Client: How does a minibinder grip a largely helical site that mixes greasy side chains with charged and polar groups? My target is a DpnII-like type II restriction endonuclease domain-containing protein from Streptococcus.

Target: MEFKAQATAPFIKDNWGIEVPVDKSERRFDVAVFSKDKHKLWLIETNYYGGGGSKLKAVAGEFTELSQFITKSTDDVNFVWVTDGQGWKTAHLPLAEAFGHITHVFNLDMLKQGYLHDLFR

Starting binder: SAKEIMKRILKDSVKGNEEAKLKLYSFIGLLFGNPSEVKKKFEKMSKKDRKKWLKKLFKENPWFSDILGDEDEDEIFDFDLDD

Consultant: It must cover the nonpolar surface without stranding polar groups. All structures and binding effects here are computed, not measured. Residues we discuss above number 80 are the target's; the rest are the binder's. Each round edits the baseline, the best design so far.

Client: What about Ala2Leu, Leu31Ile and Pro35Arg?

Consultant: They are expected to hurt badly. Leu2 in helix 1 gains packing, and Arg35 in helix 3 pairs with target Asp84. But Ile31 in helix 2 trades Lys89 for Leu95, and Ser26 and Ser36 lose hydrogen bonds, perhaps outweighing those gains.

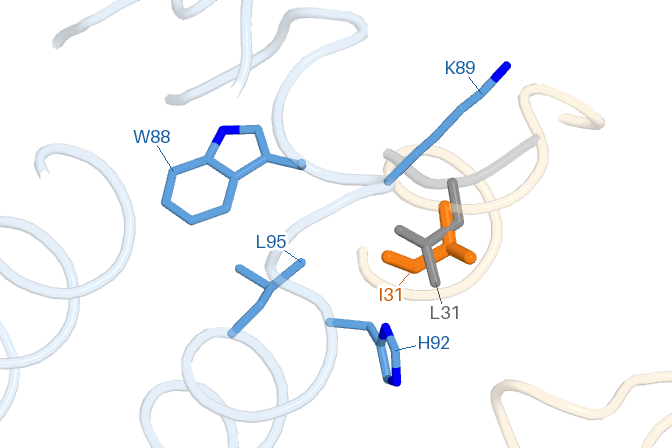
Leu31Ile near target Lys89, His92 and Leu95, with the old side chain gray, the new orange and target residues blue. Dashes in these pictures mark polar contacts in a single prediction; the discussion ignores those that don't recur across predictions.

Client: And Phe27Leu, Pro35Ser and Trp63Phe?

Consultant: These are predicted to be advantageous, and become the baseline. Leu27 in helix 2 releases target Ala96 but keeps Leu95 and Phe99. Ser35 hydrogen-bonds to Asn107 and Asp109, where proline only packed against Asp109. Phe63 in helix 5 adds Lys89 to its His92 contact. No single edit can claim the credit.

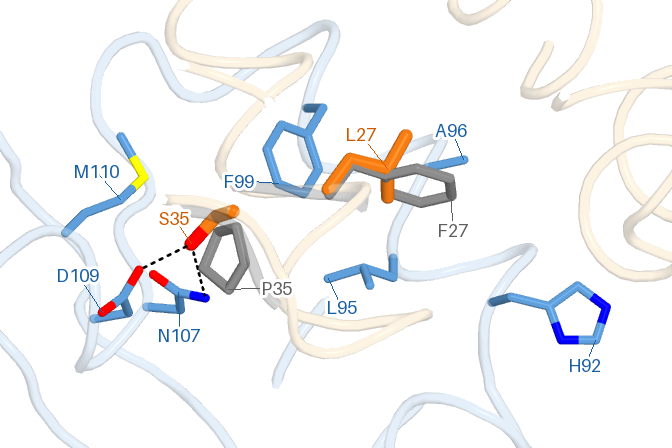
Phe27Leu and Pro35Ser with target Leu95, Phe99, Asn107 and Asp109.

Client: Ile5Thr, Leu31Gly, Ser36Glu and Phe63Trp?

Consultant: Expect them to hurt greatly. Gly31 gives up target His92, and Glu36 in helix 3 brings negative charge beside Asp109. Both are plausible costs, despite Trp63's added contacts and Thr5's shift from Glu97 to Phe99.

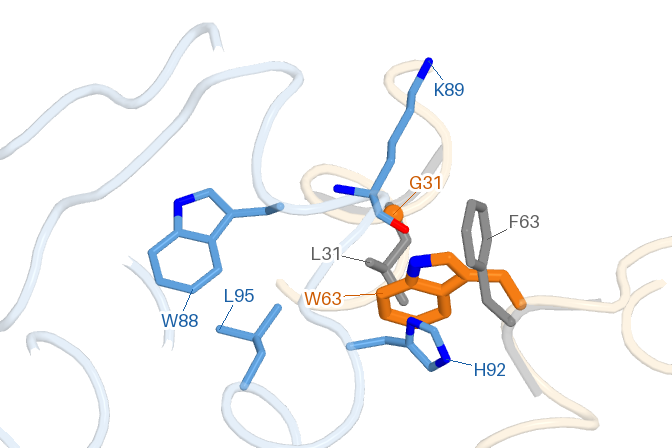
Phe63Trp and Leu31Gly near target Trp88, Lys89, His92 and Leu95.

Client: Leu27Lys, Leu30Phe and Phe63Lys?

Consultant: The set is predicted to be very damaging, with no reliable placement of the binder. Leu27 and its helix 2 neighbour Leu30 cover target Leu95 and Phe99, where burying a lysine is probably costly.

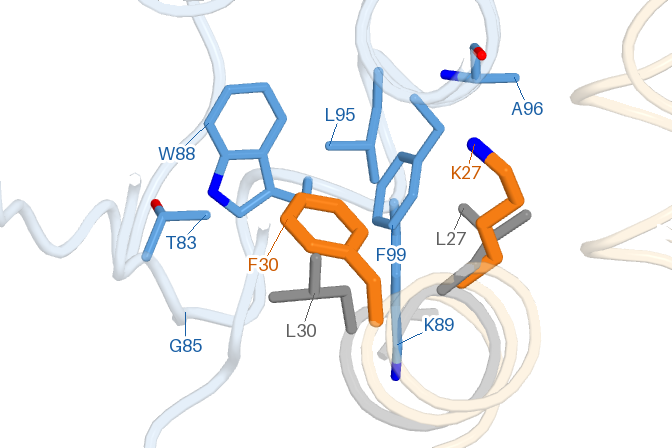
Leu30Phe and Leu27Lys overlaid on the earlier pose, near target Leu95 and Phe99.

Client: What of Ser26Gly, Leu30Phe and Ile67Thr?

Consultant: Severe damage is predicted. Phe30 reaches more of the target, but Gly26 in helix 2 loses serine's hydrogen bond to the Val105 backbone. Thr67 in helix 5 exchanges packing on His92, Leu93 and Ala96 for a hydrogen bond to His92, apparently a poor trade.

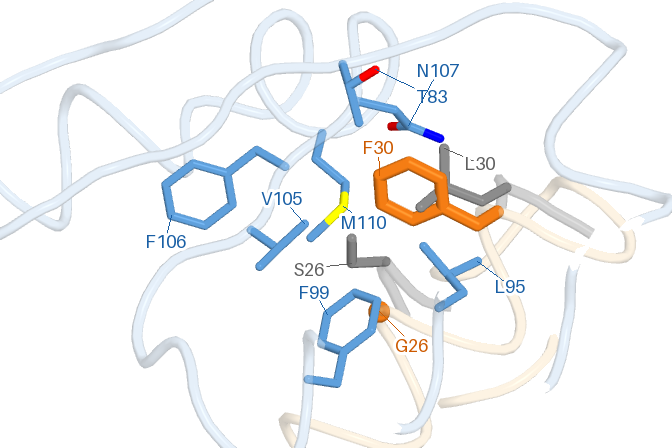
Leu30Phe and Ser26Gly with target Phe99, Val105 and Asn107.

Client: Ile5Glu, Leu27Val and Lys39Arg?

Consultant: They are expected to hurt sharply, and the binding geometry becomes uncertain. Ile5 in helix 1 lies against target Glu97, which could repel a glutamate, while valine may be too short to replace Leu27.

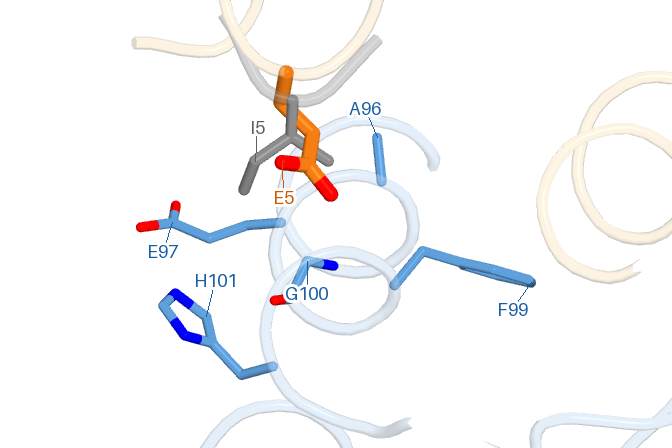
Ile5Glu overlaid on the earlier pose, near target Glu97 and Gly100.

Client: Met6Ile, Leu30Arg and Phe63Tyr?

Consultant: This round is predicted to be highly damaging, leaving no trustworthy pose. Met6 in helix 1 only grazes the target, so I suspect arginine, which puts charge where Leu30 meets Leu95 and Phe99.

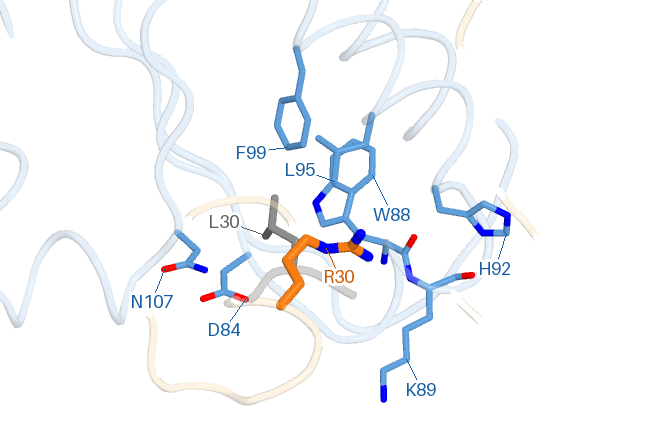
Leu30Arg among target Asp84, Leu95, Phe99 and Asn107.

Client: Ile5Val, Leu22Thr, Phe63Trp and Asp72Ser?

Consultant: These are expected to help, and all carry forward. Val5 shifts from target Glu97 to Phe99, and Thr22 in helix 2 from Met110 to Phe106. Trp63 keeps the same partners, and loop residue 72 still has no steady contact. Ser26 regains a backbone hydrogen bond to Asn107, so smaller side chains may seat the binder better.

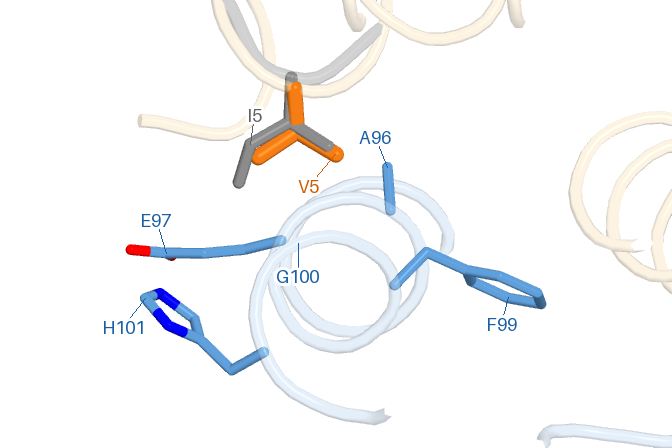
Ile5Val near target Glu97, Phe99 and Gly100.

Client: Ala2Leu, Ile9Ala, Glu19Gly and Ser35Ala?

Consultant: They are predicted to be very damaging, with no dependable pose. Ala2 rests on target Leu93 and the others only brush the target, so contacts explain little. Ala9 and Gly19 might destabilize helices 1 and 2.

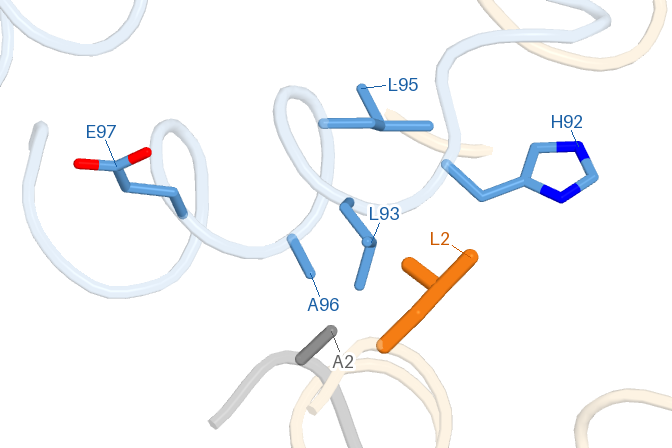
Ala2Leu near target Leu93, Ala96 and Glu97.

Client: Ile9Leu, Leu27Arg, Leu30Gln and Ile67Leu?

Consultant: The combination is expected to hurt badly, and its placement is unresolved. Arg27 and Gln30 replace the leucines covering target Leu95 and Phe99 with polar groups, a likelier cause than the conservative swaps.

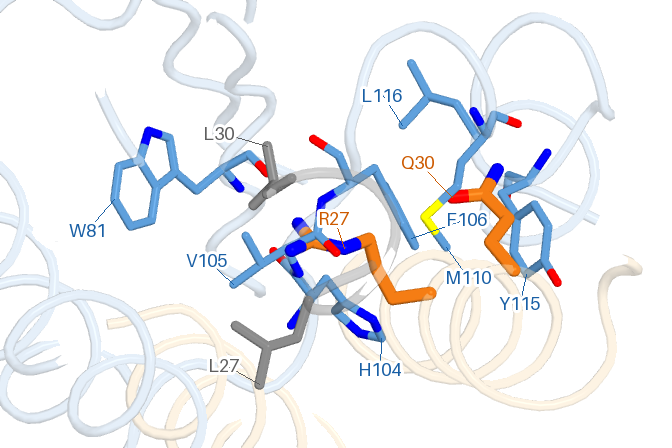
Leu30Gln and Leu27Arg overlaid on the earlier pose, with target Val105, Phe106 and Met110.

Client: Glu19Ile, Thr22Lys and Ser26Ala?

Consultant: These are expected to hurt. Ile19 gains packing on target Thr103, but Lys22 loses Phe106, and Ala26 loses the hydrogen bonds to Val105 and Asn107. Serine's hydroxyl may help anchor helix 2.

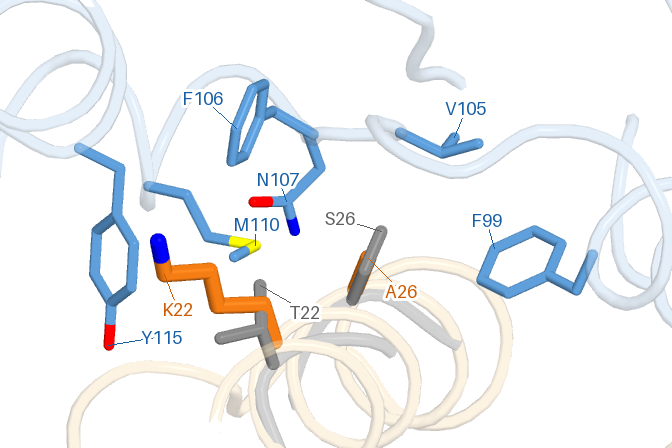
Ser26Ala and Thr22Lys near target Val105, Phe106, Asn107 and Tyr115.

Client: Thr22Leu, Lys23Phe and Ser26Tyr?

Consultant: Heavy damage is predicted. Both new rings find nonpolar partners, but helix 2 loses Lys23's hydrogen bond to the target Phe99 backbone and Ser26's to Val105. Leu22 misses Phe106 and Val5 loses its packing, suggesting the bulk displaces the binder.

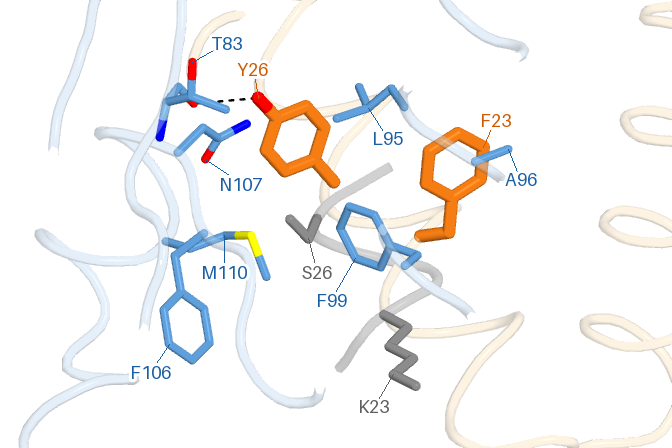
Ser26Tyr and Lys23Phe with target Thr83, Leu95 and Phe99.

Client: Glu19Pro, Leu27Met and Ile67Pro?

Consultant: They are expected to hurt greatly. Met27 loses target Leu95, and Pro67 loses His92. Proline lacks a backbone hydrogen-bond donor, so it may also distort helices 2 and 5.

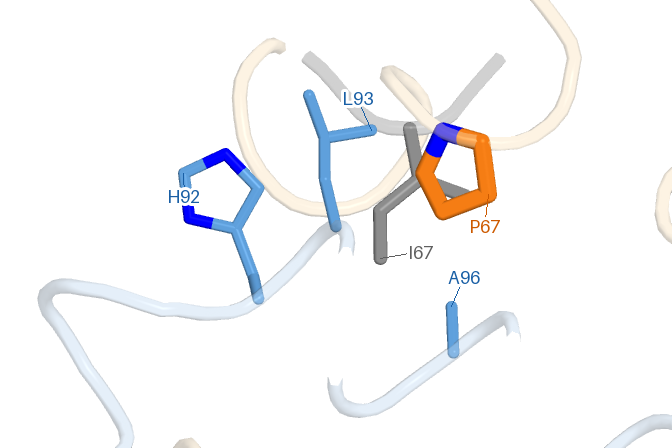
Ile67Pro near target His92, Leu93 and Ala96.

Client: Met6Asn, Ser26Glu and Ser36Glu?

Consultant: The prediction is strongly damaging, without a credible pose. Met6 has no steady contact, but Glu26 would push charge between target Phe99 and Met110, and Glu36 would face acidic Asp109, serine's hydrogen-bond partner.

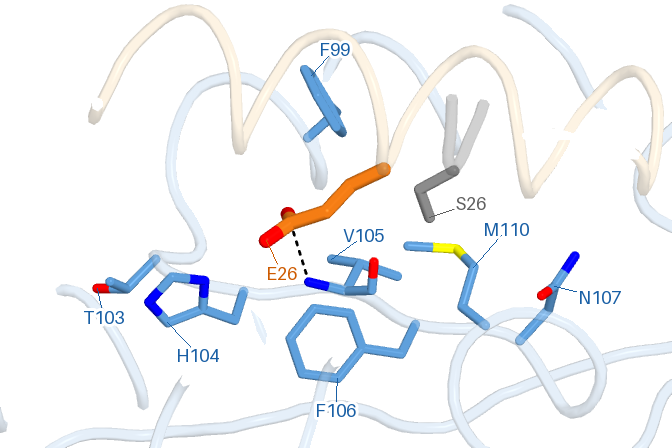
Ser26Glu near target Phe99, Val105 and Met110.

Client: Glu19Tyr, Ser26Met and Trp63Glu?

Consultant: This round is predicted to be damaging. Tyr19 and Met26 add packing, but position 26 loses its hydrogen bonds and Leu27 leaves target Leu95 and Phe99. Glu63 scarcely reaches His92, which tryptophan covered. The additions apparently cannot compensate.

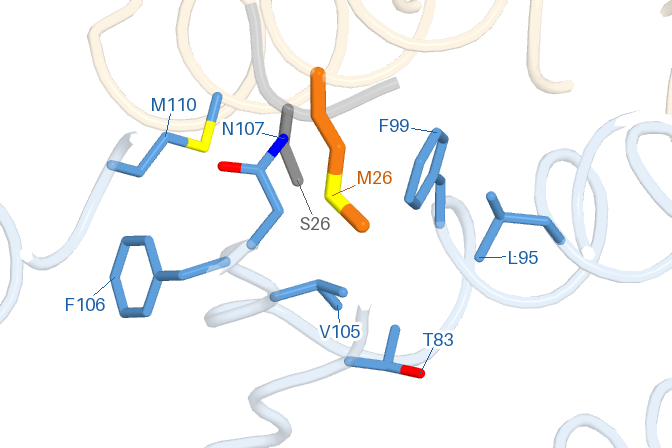
Ser26Met among target Phe99, Val105, Phe106 and Met110.

Client: Lys39Arg, Trp63Phe and Asp74Glu?

Consultant: They are predicted to be advantageous, giving a new baseline. Arg39 in helix 3 keeps lysine's hold on target Tyr115 and adds a hydrogen bond to Gln113, plausibly through its broader guanidinium group, though Ser36 loses one to Asp109. Phe63 keeps the same partners, and Glu74 in helix 6 makes no steady contact.

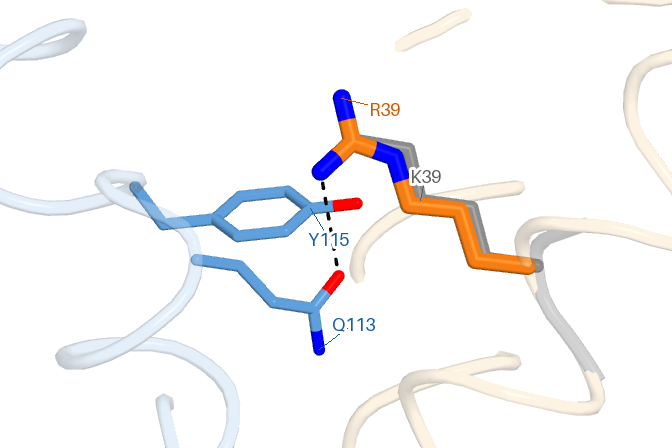
Lys39Arg with target Gln113 and Tyr115.

Client: Ser1Leu, Lys23Gln, Leu27Gly and Leu30Phe?

Consultant: These are expected to hurt severely, with no convincing pose. Terminal Ser1 hardly contacts the target, but the others all touch Phe99. Gly27 probably leaves a gap there, and Gln23 may lack lysine's reach.

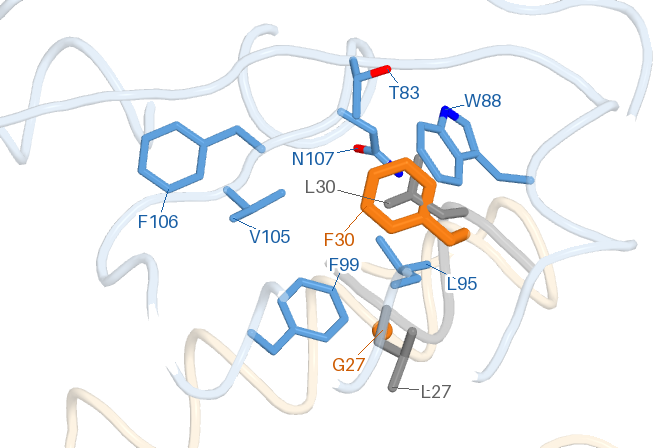
Leu30Phe and Leu27Gly near target Trp88, Leu95 and Phe99.

Client: Which design comes out best?

Consultant: The baseline that gains Arg39, predicted to bind far better than the start, with a confidently modelled interface. Overall it carries Ile5Val, Leu22Thr, Phe27Leu, Pro35Ser, Lys39Arg, Trp63Phe, Asp72Ser and Asp74Glu.

Final binder: SAKEVMKRILKDSVKGNEEAKTKLYSLIGLLFGNSSEVRKKFEKMSKKDRKKWLKKLFKENPFFSDILGDESEEEIFDFDLDD

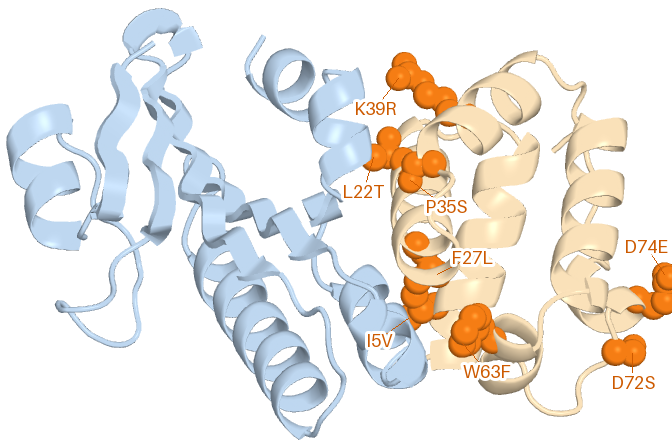
The final complex, target pale blue and binder pale orange, with side chains that differ from the start as orange spheres.

Client: So what does this target want?

Consultant: The predictions favor a nonpolar centre with polar anchors, though grouped edits leave individual preferences inferred. Binder Leu27 and Leu30 cover target Leu95 and Phe99, flanked by compact Val5 and Thr22. Leu31, Ile67 and phenylalanine or tryptophan at 63 surround target His92. Lys23 and small, polar Ser26 hydrogen-bond to the target backbone, while Ser35, Ser36 and Arg39 engage Asn107, Asp109, Gln113 and Tyr115. Avoid charge at 27 and 30, replacing Ser26, acids facing target Glu97 or Asp109, and glycine or proline within the contacting helices.